The starting design was an antibody Fv modelled against a bacterial MbtH-like domain-containing protein, with its heavy CDR3 lying across the target's strands and a neighbouring helix.

Target: MDELEDRRLYHVVVNDEEQYSIWADGSEIPAGWRTAGFTGDRAACLAHIEQVWTDLRPRSLREWAASNA

Starting Fv: VH: QVQLLESGGKLVKPGGSLRLSCAASGFTFSRALMIWIRQAPGKGLEWISYISSNGATKIYADSLMGRFTISRDNAKNSLYLQMNSLRTEDTAVYYCARYSLNVARPLRSTFVIEHWGQGTLVTVSS VL: DIVMTQSPLSLPVTPGEPASISCRSSQSVLLSNGYNYLEWYLQKPGQSPQLLIYLASNRASGVPDRFSGSGSGTDFTLKISRVEAEDAGVYYCMQQLYLPYTFGGGTKVEIK

Predicted complex (target, then binder):
Amino acid sequence: MDELEDRRLYHVVVNDEEQYSIWADGSEIPAGWRTAGFTGDRAACLAHIEQVWTDLRPRSLREWAASNA
Amino acid sequence: QVQLLESGGKLVKPGGSLRLSCAASGFTFSRALMIWIRQAPGKGLEWISYISSNGATKIYADSLMGRFTISRDNAKNSLYLQMNSLRTEDTAVYYCARYSLNVARPLRSTFVIEHWGQGTLVTVSS
Amino acid sequence: DIVMTQSPLSLPVTPGEPASISCRSSQSVLLSNGYNYLEWYLQKPGQSPQLLIYLASNRASGVPDRFSGSGSGTDFTLKISRVEAEDAGVYYCMQQLYLPYTFGGGTKVEIK
């Protein structure tokens, strides 16, 4: 958490396994994560993740399965 | 309050077909990832399939061997499971369930099976 | 498929005493992000399952703090610090990292 109570804006962030989470606005996004191009309050970010995170498999496993099908 | 109500379970003969339904209320169904899970009488839980909110992604357990099809109708707030070529080992209570996104803390989030229906019994017997 | 092995299969417990349930996965369920995709569910007699623990150690909303989860990789434990009568039922662990997602065979907790 930053120096203030966390009740403001969040960014939706995504890692290289195409897994999603949230990160509070105003803090540097940690290594291994990048913005997914959506910002809003906590509820809006969670709703957005539910719309975009539709295959729960880590990307590496999904790609392995496709190469060995 | 989230409600999931399964229906359509009944006695069918091996090789037969059956379609299960799940009526959803108390949440925005069109935004939710939905799941079927089954439990044979006196046995443990078996994950079967999930479907993405817009229906574009459907994932199945390999054990189904292509015999089951998950679908949804967001206008009717309904989830479906079409079961074909039924076998005696498909006898189970079938649960409709909803994934919920849970965030334990920043960067630590996952989908969990938070809401379950009461189940509907499918019996496959000659 | 990842096999989830629970022990014991049956666990009679006196009310007020602790209980401990083991779950072992045939492959690690630890992802590179440092989290274990391991859940615990309770199915009380005549009821649908309910979520207790996710990401190995996080209590779901409304779950009493007498429930705690621990472990990493392949070995996981659910502990109930002081068992109450309402805790009777079958406990299942579940991995949710590799498809097909799989449950353990269950541990039946009976109150004596």

Numbering is sequential along each chain, and binder residues are marked heavy or light. Heavy L107 lay against target W23, P30 and W33, and heavy L101 against the helix. Heavy L33, Y50, Y99 and F111 surrounded target L56, while the light chain covered target R57, P58 and L61. All structures and outcomes here were computed, not measured. Each mutant was built on the template, the best design up to that point.

In this model, heavy L101T + heavy P106D + light L97M appeared to leave the Fv far worse at binding. The original residues met the target's helix, W23 and P58, respectively. The mutant had no reliable pose, so lost nonpolar packing is only a plausible cause.

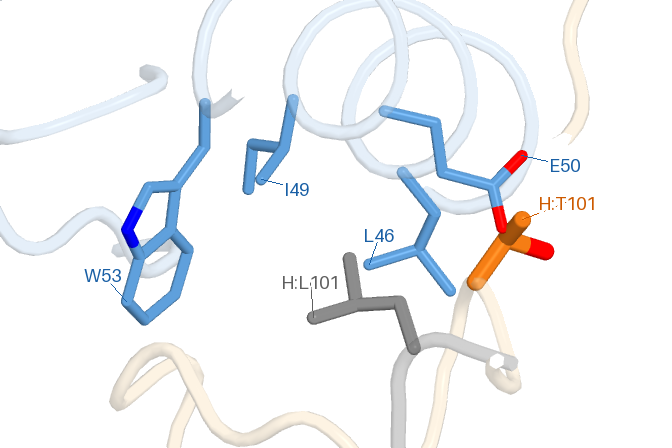
Heavy L101T laid onto the template's pose near target L46, I49, E50 and W53, with the old side chain gray, the new orange and the target blue. The close-ups each come from a single predicted structure, whose polar contacts are dashed; the text goes by what most predictions agree on, which may be fewer bonds.

With heavy Y99S + light Y37T + light L97Q, predicted affinity fell. Heavy S99 no longer reached target L56, light T37 lost a faint touch on target Q19, and light Q97 only grazed target P58. Packing gained elsewhere apparently did not compensate.

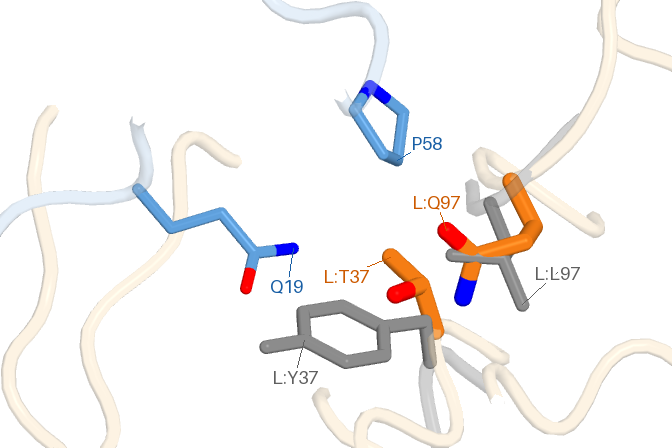
Light L97Q + light Y37T beside target Q19 and P58.

For heavy L107S + heavy S109Q, the computed call was far worse. The leucine had covered target W23, P30 and W33, and the original serine had hydrogen-bonded to target Y20 and S21. No dependable pose emerged; one replacement may have been too small and the other too long.

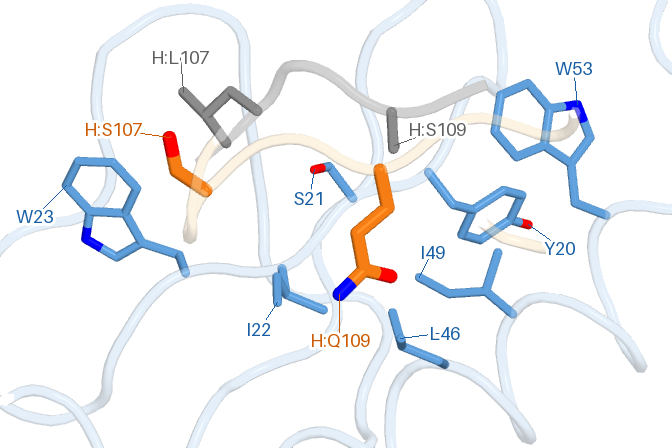
Heavy L107S + heavy S109Q laid onto the template's pose near target Y20, S21 and W23.

Heavy R31F + heavy F111L + light L99T left modelled binding about the same. Heavy F31 packed against target Q51, heavy L111 kept target W53 and L56 but lost E50, and light T99 still met target R57. Gains and losses may have cancelled, and the template stayed.

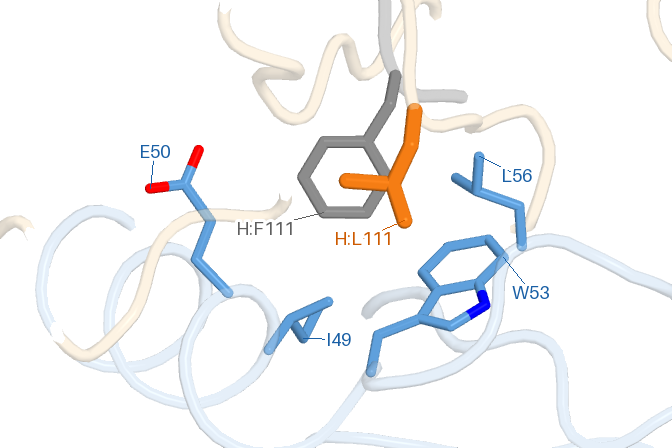
Heavy F111L beside target E50, W53 and L56.

As a result of heavy R31Q + heavy S53D + heavy L101D, predicted affinity dropped sharply. The first two positions had only brushed the target, whereas heavy L101 had rested on target L46, I49 and E50. Aspartate probably suited that nonpolar and acidic patch poorly, though no trustworthy pose showed this.

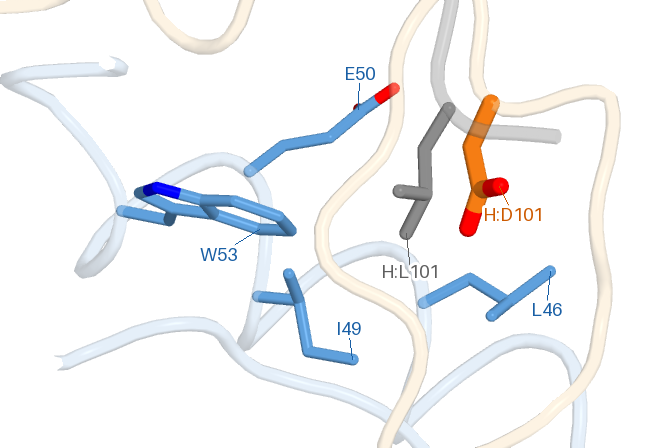
Heavy L101D laid onto the template's pose near target L46, I49 and E50.

Light L31A drew a computed call of far worse. The leucine had leaned on target P58, and without it the complex could not be placed confidently. As the only replacement, it suggested that this position needed bulk.

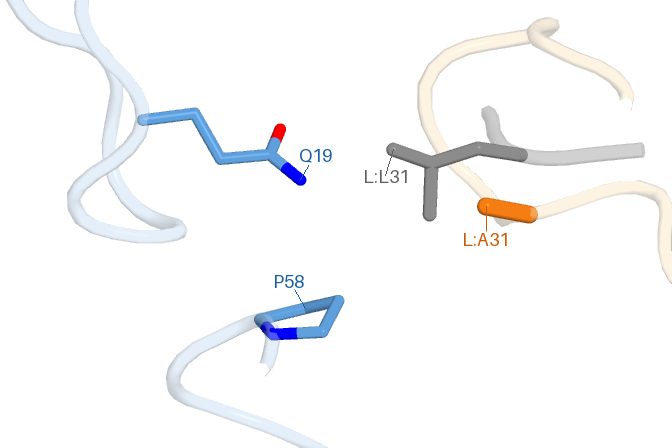
Light L31A beside target Q19 and P58.

In the model, light L99V appeared to improve binding, and it became the template. Both side chains packed against target R57, so the contacts did not explain the gain.

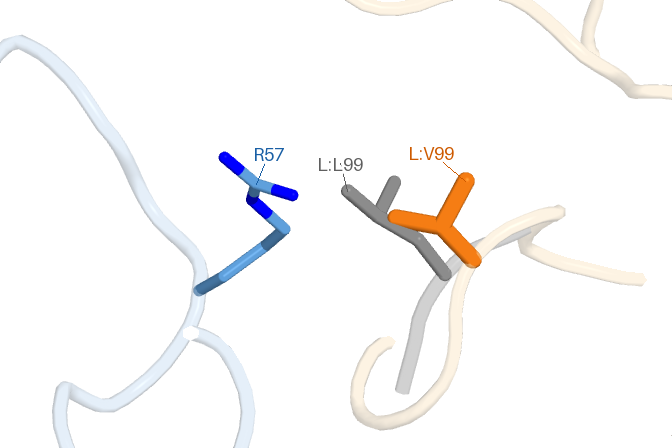
Light L99V beside target R57.

Heavy P106S + heavy S109T + light Y101Q cost predicted affinity. Heavy S106 let go of target W23, and light Q101 lost a faint touch on target R57. Heavy T109 added packing and kept the hydrogen bond to target S21, but lost the one to the target Y20 backbone. Any of these losses could have mattered.

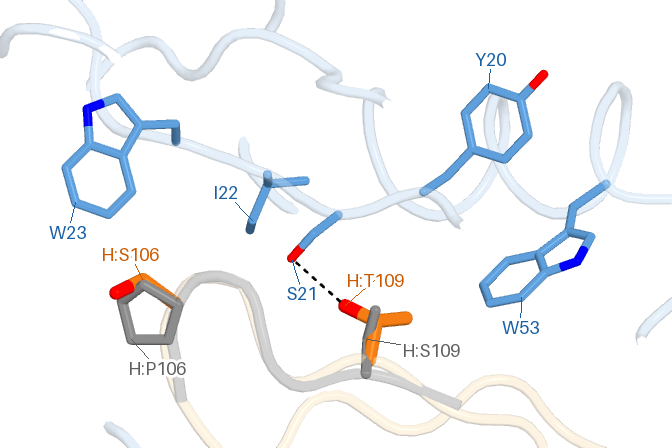
Heavy S109T + heavy P106S beside target Y20, S21 and W23.

On heavy L101W + heavy V103M + heavy S109N, the prediction was far worse. Heavy L101 had fitted against target L46, I49 and W53, heavy V103 had skimmed the surface, and heavy S109 had made two hydrogen bonds. All three grew, so crowding was possible, but the pose was too uncertain to tell.

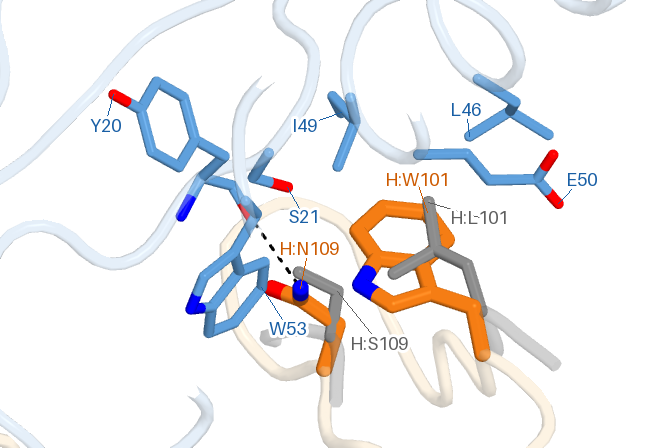
Heavy L101W + heavy S109N beside target Y20, S21, L46 and I49.

Heavy Y50M + heavy V103Q left modelled binding far weaker. Methionine still touched target L56 but lacked the hydroxyl that had bonded to that residue's backbone and to target D55. Heavy Q103 gained a hydrogen bond to target S21, while heavy S109 lost its bond to target Y20. The losses seemingly dominated.

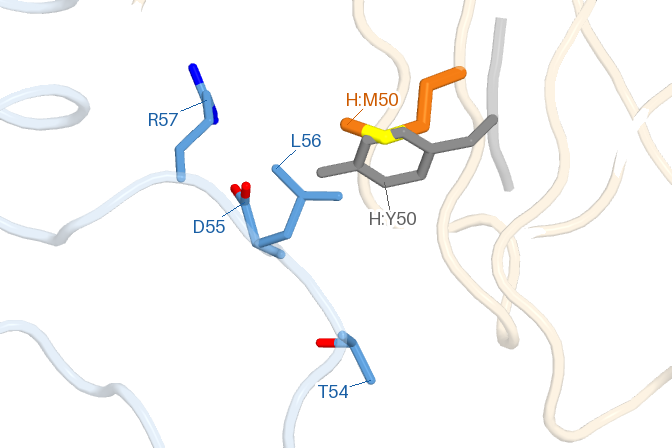
Heavy Y50M beside target D55 and L56.

After heavy Y99K + heavy S100R + heavy L107G, much predicted affinity was lost. The replacements removed a ring from target L56 and a leucine from target W23, P30 and W33, and added two positive charges. Without a credible pose, the blame could not be divided.

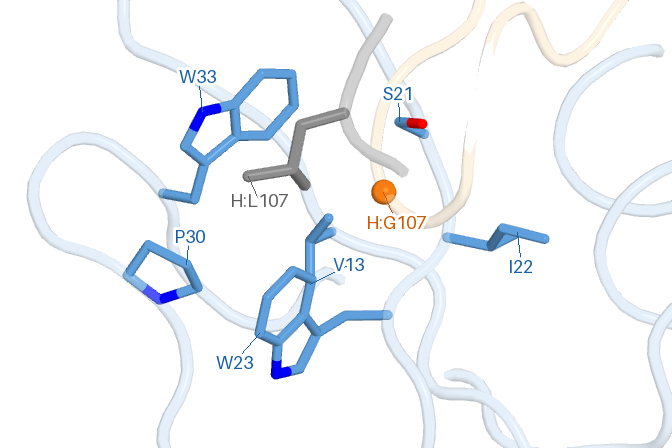
Heavy L107G laid onto the template's pose near target W23, P30 and W33.

For light Y98L + light V99L, the computed call was worse. Light L98 hardly reached target L61, which the larger tyrosine had covered. Light L99 still met target R57 but undid the earlier favorable replacement, so both may have contributed.

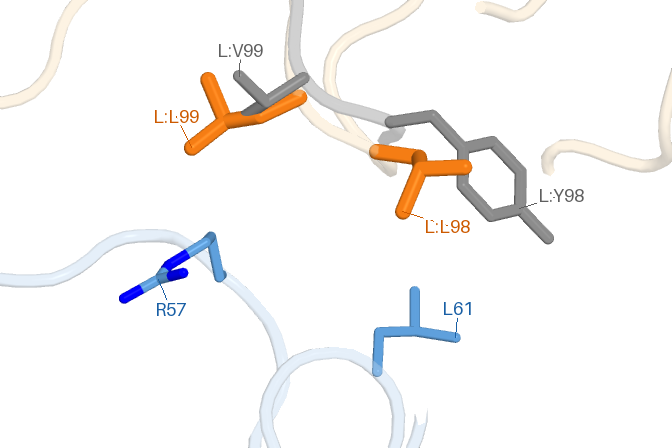
Light V99L + light Y98L beside target R57 and L61.

In this model, heavy R31T + heavy Y50M + light L97W appeared to make binding far worse. No firm pose resulted. The hydroxyl serving target D55 and L56 was gone again, and tryptophan may have been too large where leucine had met target P58 and L61.

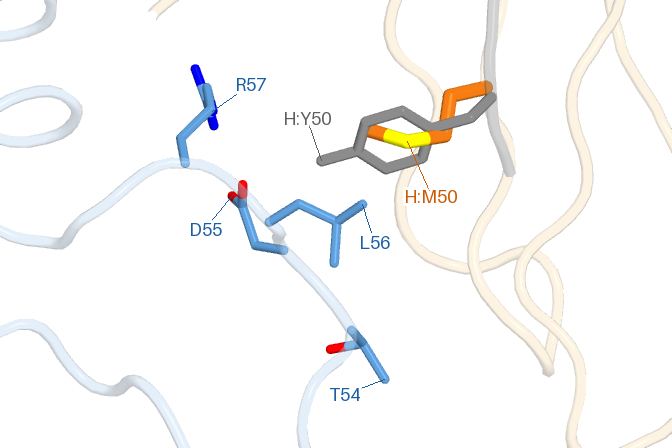
Heavy Y50M laid onto the template's pose near target D55 and L56.

With heavy S53G + light L31F, predicted affinity rose, and both joined the template. Glycine gave up only marginal contacts. Light F31 spanned target E17, P58 and L61, where leucine had packed against P58 alone, although light L97 lost its own contact with that proline. A benefit from the broader ring would fit the alanine result, but it was not tested alone.

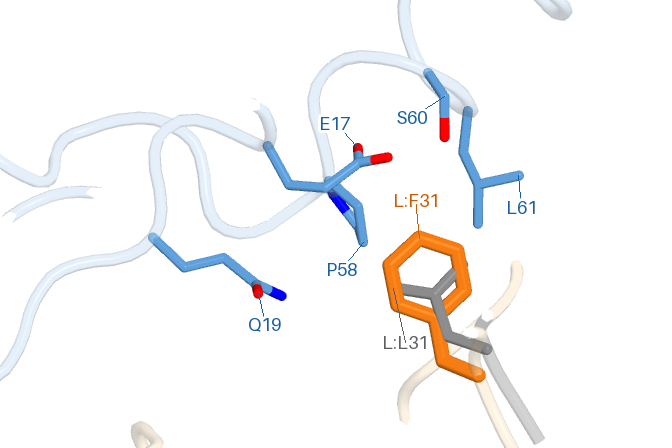
Light L31F beside target E17, P58 and L61.

Heavy A56G + heavy S100R drew a computed call of no real difference. Neither residue at heavy 56 held the target. Heavy R100 formed a salt bridge with target E50, yet the template stayed.

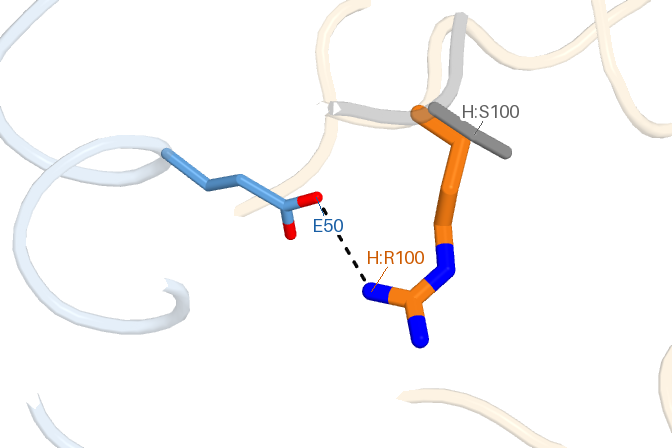
Heavy S100R beside target E50.

Heavy S100R alone left modelled binding neither clearly better nor worse, and was not kept. The bridge to target E50 formed again; perhaps the cost of stripping water from both charges offset it.

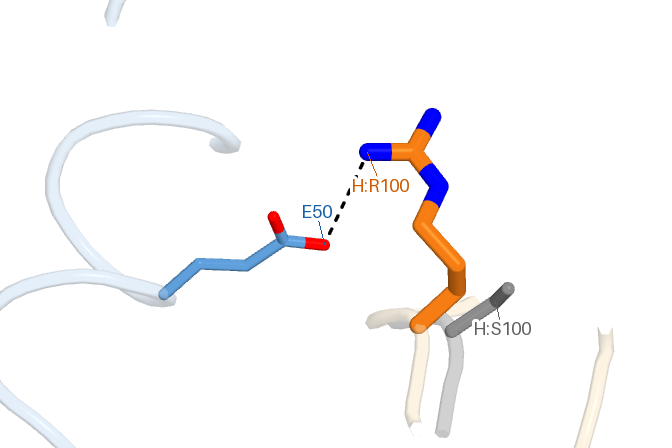
The single replacement heavy S100R beside target E50.

As a result of heavy R31D + heavy N102R + heavy R108K, predicted affinity was gained, and all three entered the template. Heavy D31 kept the packing against target Q51 and added a hydrogen bond, which a carboxylate can accept from an amide. Heavy R102 made no lasting contact, and heavy K108 grazed target S21 as arginine had. The new bond was a plausible cause, though no mutant isolated it.

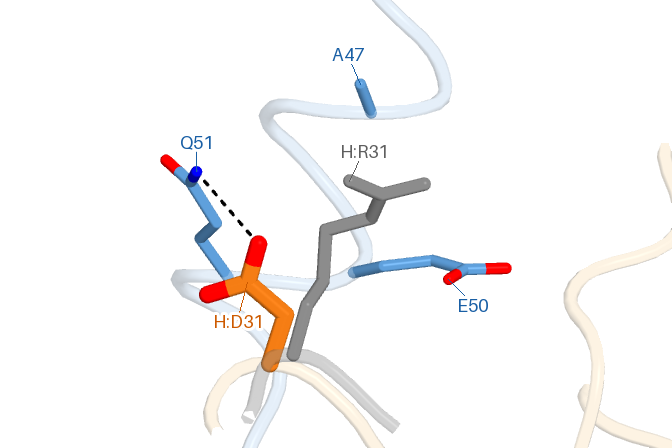
Heavy R31D beside target A47, E50 and Q51.

For heavy S52N + heavy L107G, the prediction was worse. Heavy N52 still met target T54, though heavy L33 no longer did. Heavy G107 kept its backbone bond to target S21 and added one to target I22, but left target W23, P30 and W33 uncovered. Backbone bonding apparently could not replace that packing.

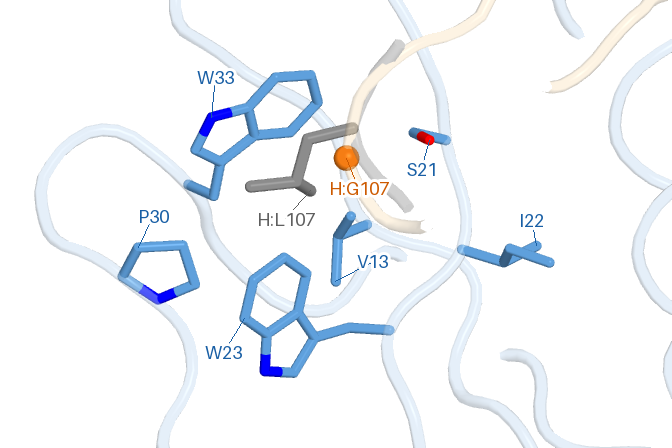
Heavy L107G beside target S21, I22, W23, P30 and W33.

The best design overall carried heavy R31D + S53G + N102R + R108K and light L31F + L99V. It was predicted to bind far better than the start, with a confidently modelled interface.

Final Fv: VH: QVQLLESGGKLVKPGGSLRLSCAASGFTFSDALMIWIRQAPGKGLEWISYISGNGATKIYADSLMGRFTISRDNAKNSLYLQMNSLRTEDTAVYYCARYSLRVARPLKSTFVIEHWGQGTLVTVSS VL: DIVMTQSPLSLPVTPGEPASISCRSSQSVLFSNGYNYLEWYLQKPGQSPQLLIYLASNRASGVPDRFSGSGSGTDFTLKISRVEAEDAGVYYCMQQLYVPYTFGGGTKVEIK

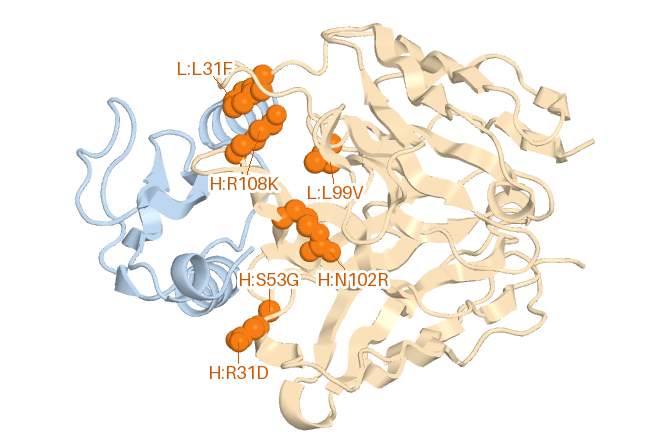
The final complex, with the target pale blue, the binder pale orange and side chains that differ from the start as orange spheres.

Against this target, the predictions favored well-fitted nonpolar side chains: heavy P106 and L107 on the patch around target W23, heavy L101 on the helix, and heavy Y99 and F111 around target L56. They also favored aromatic light F31 and Y98 over the target P58 and L61 region, and valine over leucine at light 99, beside target R57. The preferred polar groups were heavy Y50 for target D55 and the L56 backbone, a small heavy S109 for target S21, and possibly heavy D31 for target Q51.

Although most replacements came in groups, the predictions argued against shrinking light 31 or heavy 107, removing the heavy Y50 hydroxyl, enlarging heavy 109, or making heavy 101 polar or very bulky. An extra salt bridge to target E50 brought no clear predicted benefit.